# Substitutions in a helical minibinder against an Amycolatopsis Uma2 family endonuclease

The starting design was a 67-residue minibinder that laid two helices against its target, a Uma2 family endonuclease from Amycolatopsis.

Target sequence: MAAPVGELRVETPPGGWTVDALLALPPGRLAGGVVELVDGLVLVSPLARLEHQRLVGRLWGRLTSGAGAGLEVLPGVNLVLGNRNNRLLIPDLVVSSAPGLEGVSLTEKEVVLVVEIESPSTRVHDRILKKALYAEALISYYLLIDPEQESATLFALADGEYAPHTKSEGGVLSLTEPFTAEVDLRG

Starting binder sequence: DKFLEARIKAMQPLIQGLEEYIAELRARGKDKTPRGREDIQIIQFNLQQAKMVLARLLRERERRRRQ

Co-folded model of the target and the binder:
């Protein structure tokens, strides 16, 4: 079964995909999209549209301005959760507690906040699957942005589950955790 | 065991959510544009992947109950 956004011409390895196997693929074998791995299965997302990338940039700037020394905001990084070989996510942004860390990936140990910006193909996964995975990894904060509604919710971890902590109002997100920042979500 | 049951329980609302969203997109006429058809195609692929995960988990649960 080929991936819908392009040609994935690499057959599933015996025993299923692992993070190591996915990261070892030659350039160009994952055509036309972003690929994430959840418990051995591949999740495919299309290449981001310019509007998505503009919002990533705006968020990056505002979050970076609000973050203090000891935190770093990174777009589109590989995030390996739990067992390095079974969960690879690529959140739109992370706030890392390990500025200057070398390598090609982070783990949950270096992540304070994950940000996901929904698109049609990712909306259900962001709201259900990824929310659960980030909570299971004990990442303190999850910021979920609905660009169609120009709204966002910051979730904070409480007793192993995310609870809403801050919601945007009138298209503006005003954070007090993990640090003070304000982002205009409108077009 | 608890992890297997929790994983099975998590997959069912995901599958339902994906199915409902495809129906919503079609009801909004998104299947009549090239962009919307691409989005639906990707969601359908991810739905099939989720169904395969659930089927695998259910087979594993049945194997454990027989042993």
């Amino acid at each position: 079964m080929a991936a819908p956004v392009g040609e994935l011409r690499v057959e599933t390895p015996p025993g299923g995909w692992t993070v190591d196997a996915l990261l070892a693929l030659p350039p160009g074998r994952l055509a036309g999209g972003v690929v994430e791995l959840v418990d051995g299965l591949v999740l495919v997302s299309p290449l981001a549209r310019l509007e998505h990338q503009r919002l990533v940039g705006r968020l990056w700037g505002r979050l970076t301005s609000g973050a203090g020394a000891g935190l770093e905001v990174l777009p589109g990084v590989n995030l390996v959760l739990g067992n390095r070989n079974n969960r690879l996510l690529i959140p739109d942004l992370v706030v890392s507690s390990a500025p200057g860390l070398e390598g090609v990936s982070l783990t949950e140990k270096e992540v304070v906040l994950v940000v996901e910006i929904e698109s049609p193909s990712t909306r259900v996964h962001d709201r259900i699957l990824k929310k659960a995975l980030y909570a299971e990894a004990l990442i303190s904060y999850y910021l979920l942005i609905d660009p169609e509604q120009e709204s966002a919710t910051l979730f904070a971890l409480a007793d192993g589950e995310y609870a809403p902590h801050t919601k945007s109002e009138g298209g503006v997100l005003s954070l007090t955790e993990p640090f003070t920042a304000e982002v205009d979500l409108r077009g | 065991d608890k992890f297997l049951e929790a994983r099975i329980k998590a997959m069912q609302p995901l599958i339902q959510g994906l199915e409902e969203y495809i129906a919503e997109l079609r009801a909004r006429g998104k299947d009549k544009t090239p962009r919307g058809r691409e989005d639906i195609q990707i969601i359908q692929f991810n739905l099939q992947q989720a169904k395969m995960v659930l089927a695998r988990l259910l087979r594993e649960r049945e194997r454990r109950r027989r042993q």

The binder's first helix ran along a helical surface of the target, from Pro120 to Glu136. Its second reached the target strand bearing Leu41 and Val44, and the target's N-terminal residues. All structures were computed, and each effect on binding was judged from a prediction model's assessment of the interface, not measured. Each trial made one substitution in the incumbent, the best design up to that point.

## Asn46 to Trp

Binder Asn46, in the second helix, hydrogen-bonded to the backbone of target Val44 and rested against His125. With tryptophan there, the modelled interaction weakened. The binder could not be placed reliably; the indole probably neither fitted the space nor reproduced the amide's bond.

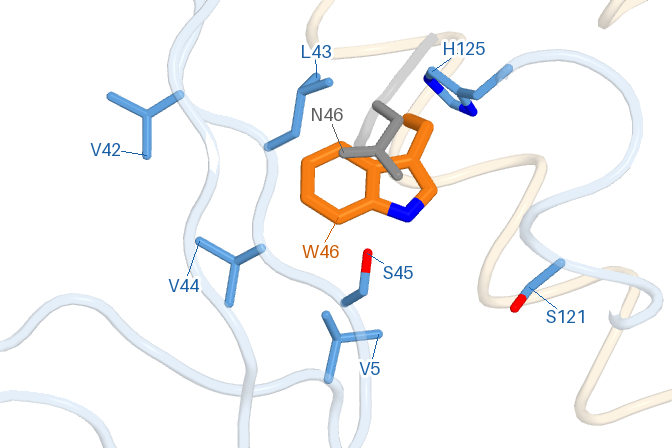
Asn46 to Trp, with the old side chain gray, the new one orange and target residues, including Val44 and His125, blue. Throughout, dashed lines are the polar contacts of just the one model drawn; only those that persist from model to model count as bonds in the text.

## Leu18 to Arg

In the first helix, binder Leu18 lay against target Val124 and His125. Arginine made the modelled interaction far weaker. No dependable arrangement emerged, plausibly because a charge was being buried against a largely nonpolar surface.

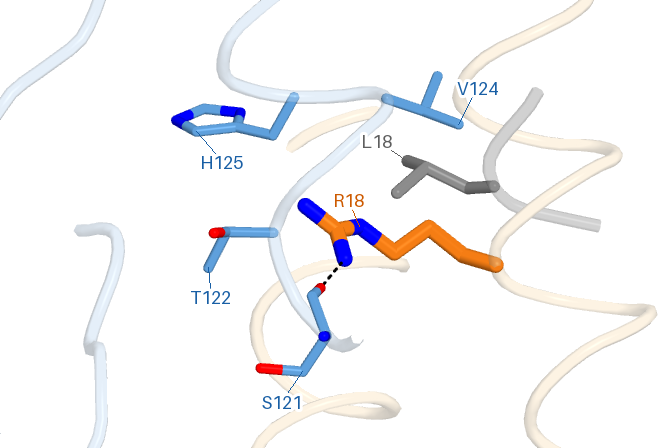
Leu18 to Arg beside target Val124 and His125.

## Arg35 to His

Binder Arg35, in the second helix, leaned on target Arg49 despite their like charges. Histidine left the modelled interaction about the same. It only grazed that arginine, so any relief from repulsion may have been offset by lost packing.

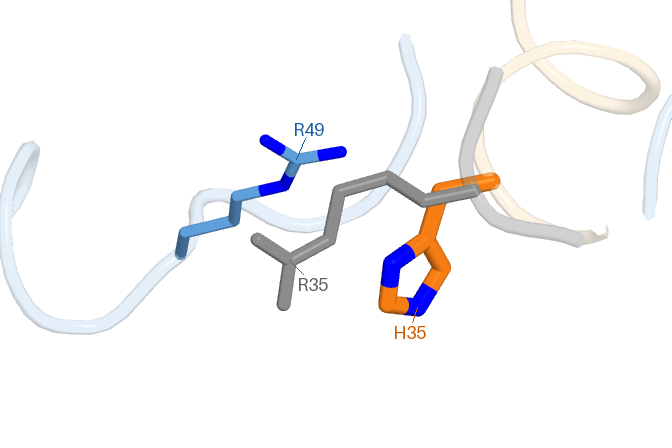
Arg35 to His beside target Arg49.

## Arg35 to Glu

This trial reversed the charge of binder Arg35, next to target Arg49. The modelled interaction hardly changed. Glutamate kept the packing and formed a salt bridge with that arginine, but binder Arg7 lost its bridge to target Glu136, possibly cancelling the benefit.

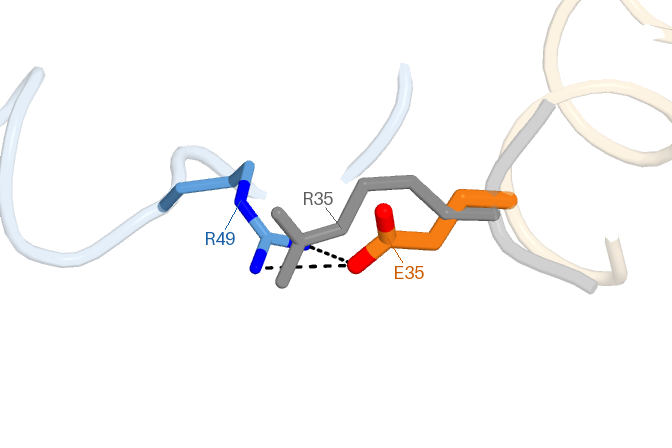
Arg35 to Glu beside target Arg49.

## Arg56 to Ala

Further along the second helix, binder Arg56 brushed target Asp39 and Leu41. Trimming it to alanine made little difference to the modelled interaction. Alanine had no lasting target contact, and the binder lost its Arg7 bridge to Glu136 and its Ile43 contact with Ser121, apparently at little cost.

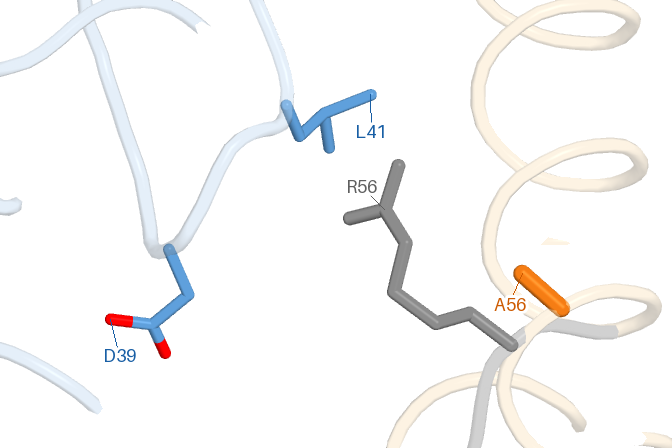
Arg56 to Ala with target Asp39 and Leu41.

## Gln49 to Trp

Binder Gln49, in the second helix, lightly touched target Met1, Leu41 and Val42. The modelled interaction became weaker with tryptophan. The binder's placement was uncertain, suggesting that a broad, rigid ring fitted poorly beside the strand.

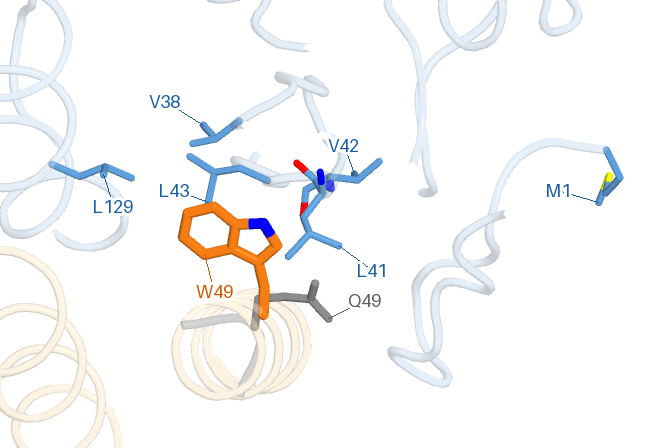
Gln49 to Trp near target Met1, Leu41 and Val42.

## Arg28 to Trp

Binder Arg28, in the first helix, formed a salt bridge with target Glu148. When tryptophan replaced it, the modelled interaction held steady. The ring found no consistent partner and binder Asp39 left target Pro120, so neither original contact seemed essential.

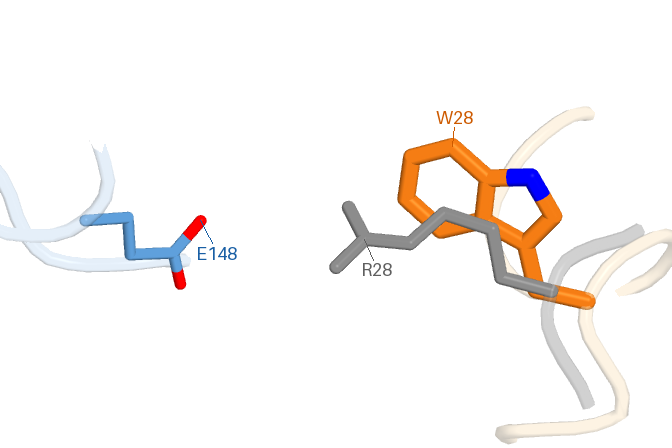
Arg28 to Trp with target Glu148.

## Tyr21 to Gln

Binder Tyr21, in the first helix, covered target Pro120, Arg123 and Val124. Glutamine weakened the modelled interaction. No trustworthy pose was obtained; a smaller, polar side chain presumably could not replace the ring's flat packing surface.

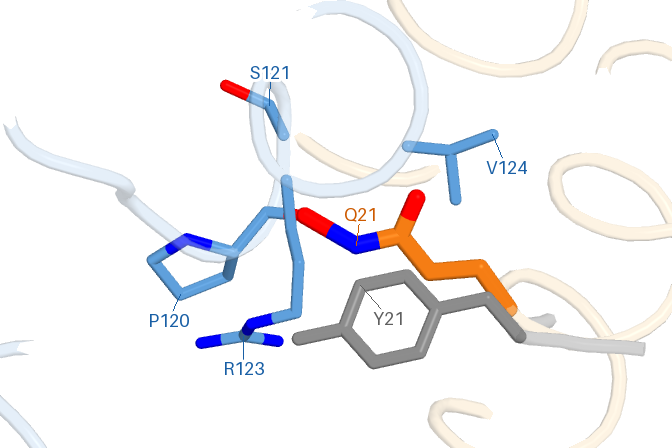
Tyr21 to Gln beside target Pro120, Arg123 and Val124.

## Ile43 to Tyr

Binder Ile43, in the second helix, sat against target Ser121. Tyrosine gave a weaker modelled interaction. The complex was no longer predicted with confidence, perhaps because the ring needed more room than this site offered.

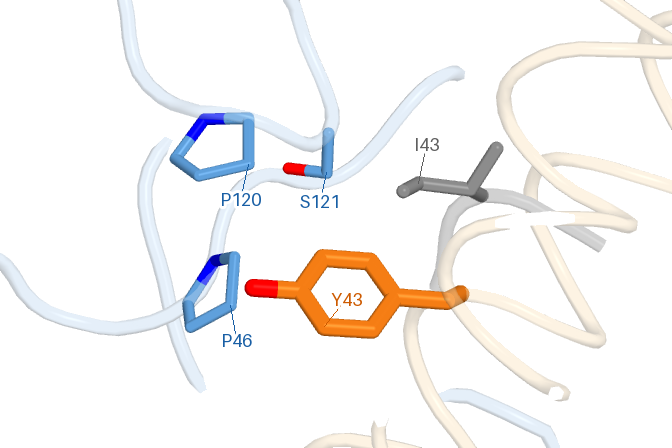
Ile43 to Tyr near target Pro46, Pro120 and Ser121.

## Ile43 to Leu

The same binder isoleucine, against target Ser121, was exchanged for its isomer leucine. The modelled interaction was essentially unchanged, and the starting design remained the incumbent. Leucine preserved the Ser121 contact, consistent with a site suited to this size, although binder Asp39 parted from target Pro120.

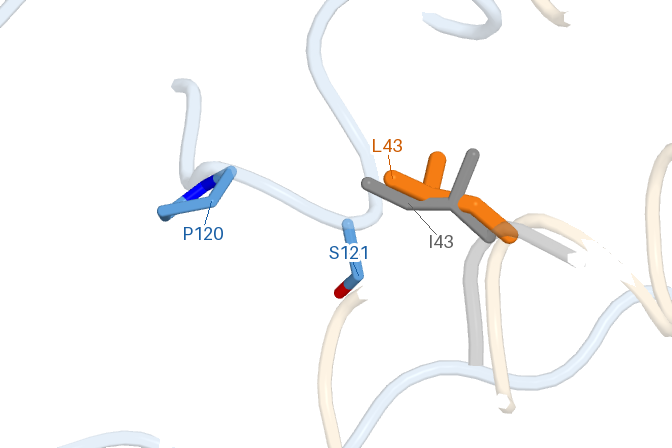
Ile43 to Leu near target Pro120 and Ser121.

## Ile42 to Tyr

Binder Ile42, in the second helix, contacted target Val5, Pro46 and Ser121. Tyrosine strengthened the modelled interaction and was carried forward. It lay against target Pro4, Val5, Val44, Ser45 and Pro46 and hydrogen-bonded to the backbone of Val5 and Gly6. These bonds, impossible for an isoleucine side chain, may have helped outweigh losses elsewhere, including binder Leu14's contact with target Val124.

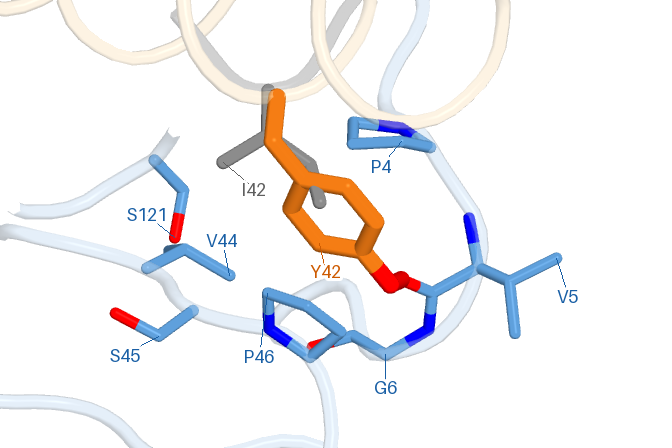
Ile42 to Tyr among target Val5, Gly6, Val44 and Pro46.

## Tyr42 to Gln

The incumbent's Tyr42, spanning the target's N-terminal loop and strand, was changed to glutamine. The modelled interaction stayed level, so tyrosine was retained. Glutamine touched target Ser121 and bonded to the Val44 backbone, while binder Asn46 lost its own bond there. Reaching the backbone with a polar group may therefore have mattered more than having a ring.

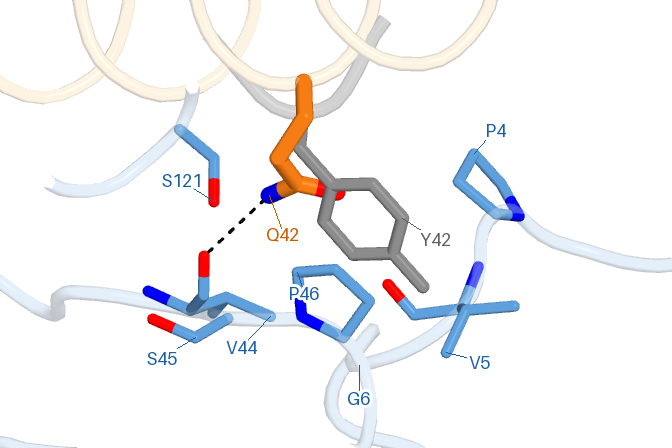
Tyr42 to Gln among target Val5, Val44 and Ser121.

## Leu18 to Tyr

Binder Leu18, which had rested on target Val124 and His125, became tyrosine. The modelled interaction grew stronger, making this variant the incumbent. The ring kept the Val124 contact and its hydroxyl hydrogen-bonded to His125, probably satisfying a polar partner without arginine's charge. Binder Tyr42 also gained a bond to the backbone of target Gly32.

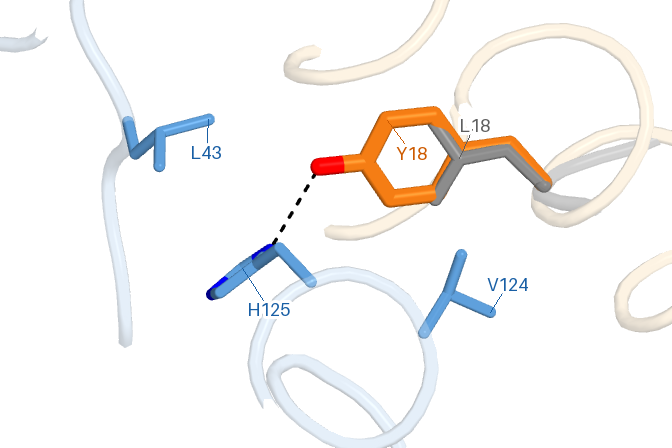
Leu18 to Tyr beside target Val124 and His125.

## Ala10 to Leu

Binder Ala10, in the first helix, made no persistent contact with the target. Leucine produced a stronger modelled interaction and was kept. It reached target Leu129 and Ala132, likely covering hydrophobic surface beyond a methyl group's reach, although binder Tyr42 lost its bond to target Gly32.

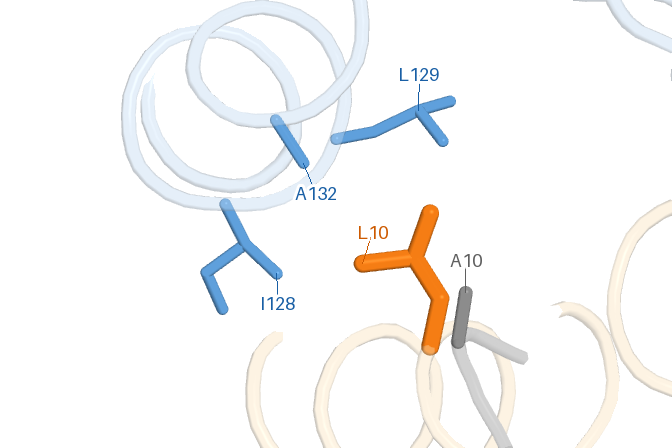
Ala10 to Leu near target Ile128, Leu129 and Ala132.

## Pro13 to Glu

Binder Pro13, within the first helix, only skimmed target Ile128. With glutamate the modelled interaction strengthened, and the substitution joined the incumbent. Contact with Ile128 remained marginal and did not explain the gain. Removing proline, which lacks a backbone amide hydrogen, may have steadied the helix.

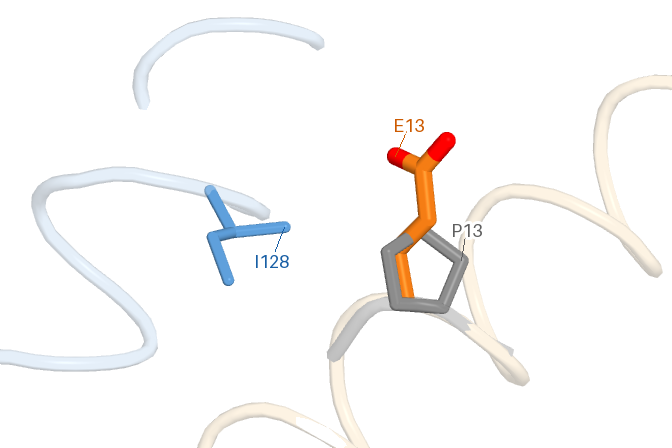
Pro13 to Glu near target Ile128.

## Gln49 to Arg

In the incumbent, Gln49 made glancing contact with target Leu41 and Val42. Arginine left the modelled interaction much as it was and was not adopted. More flexible than tryptophan, it settled against target Val42 and Val44 and bonded to the Gly6 backbone. Binder Phe45 lost its Val44 contact, suggesting an even exchange.

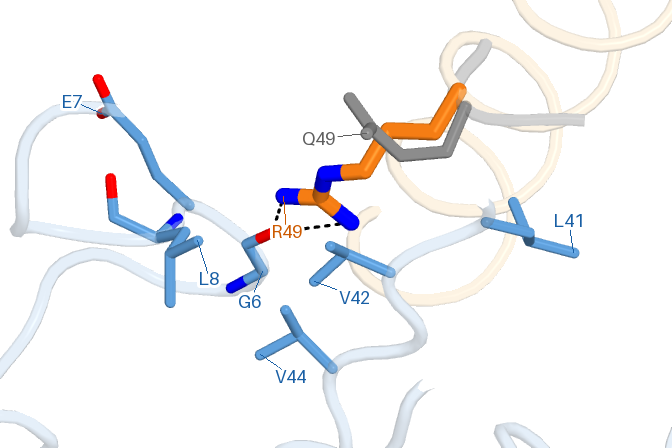
Gln49 to Arg near target Gly6, Val42 and Val44.

## Tyr21 to Phe

This trial removed the hydroxyl from binder Tyr21, which lay over target Pro120, Arg123 and Val124. There was no clear shift in the modelled interaction, and tyrosine stayed. Phenylalanine held the same contacts, implying that the ring did the work, while binder Glu24 gained a salt bridge to target Arg123.

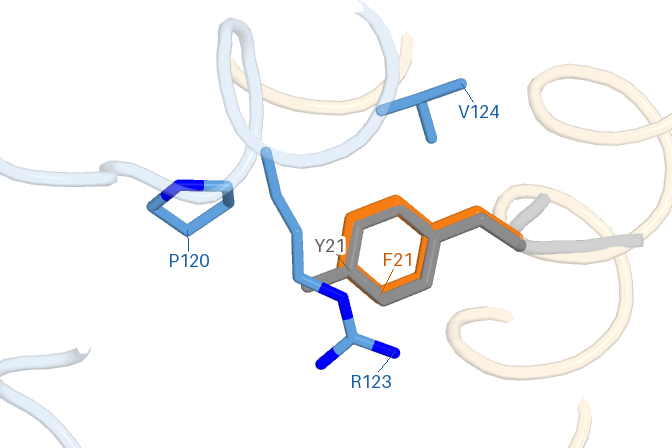
Tyr21 to Phe beside target Pro120, Arg123 and Val124.

## Val53 to Thr

Binder Val53, in the second helix, rested on target Leu41. The modelled interaction was comparable with threonine, and the incumbent stood. The similarly shaped but more polar side chain scarcely reached Leu41, so this contact probably contributed little.

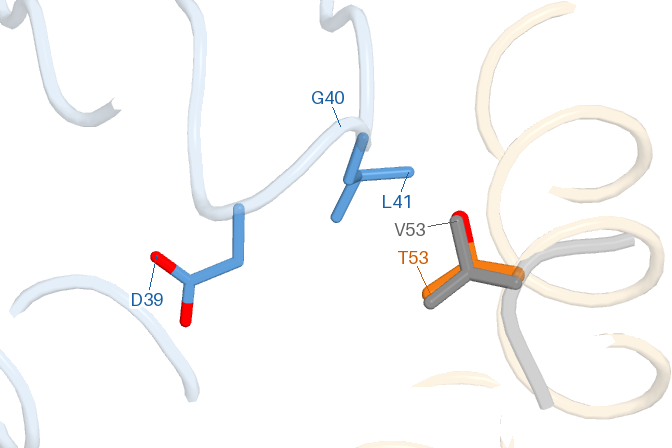
Val53 to Thr near target Asp39, Gly40 and Leu41.

## The combined substitutions

The best design carried Ala10 to Leu, Pro13 to Glu, Leu18 to Tyr and Ile42 to Tyr. Its modelled interaction was far stronger than the starting design's, and its interface was confidently predicted.

Final binder sequence: DKFLEARIKLMQELIQGYEEYIAELRARGKDKTPRGREDIQYIQFNLQQAKMVLARLLRERERRRRQ

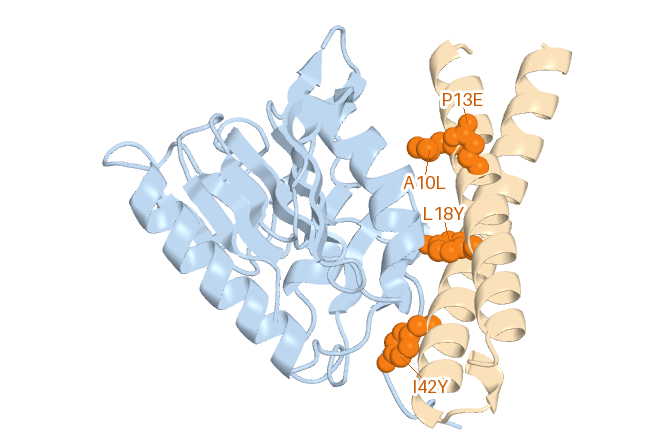
The final complex, with the target pale blue, the binder pale orange and side chains differing from the start as orange spheres.

Along the target's helical surface, the predictions favored a hydrophobic binder face: leucine at position 10 beside the untested Leu14, tyrosine at 18 to meet target Val124 and His125, and an aromatic ring at 21. They also preferred glutamate to proline at 13. On the second helix, they favored side chains that hydrogen-bonded to the target's backbone, tyrosine or glutamine at 42 and asparagine at 46, with isoleucine or leucine at 43.

The predictions disfavored arginine at binder position 18, glutamine at 21, and the bulky aromatics tried at 43, 46 and 49. Positions 28, 35, 53 and 56 tolerated the substitutions tested, and making or breaking a peripheral salt bridge did little to predicted binding.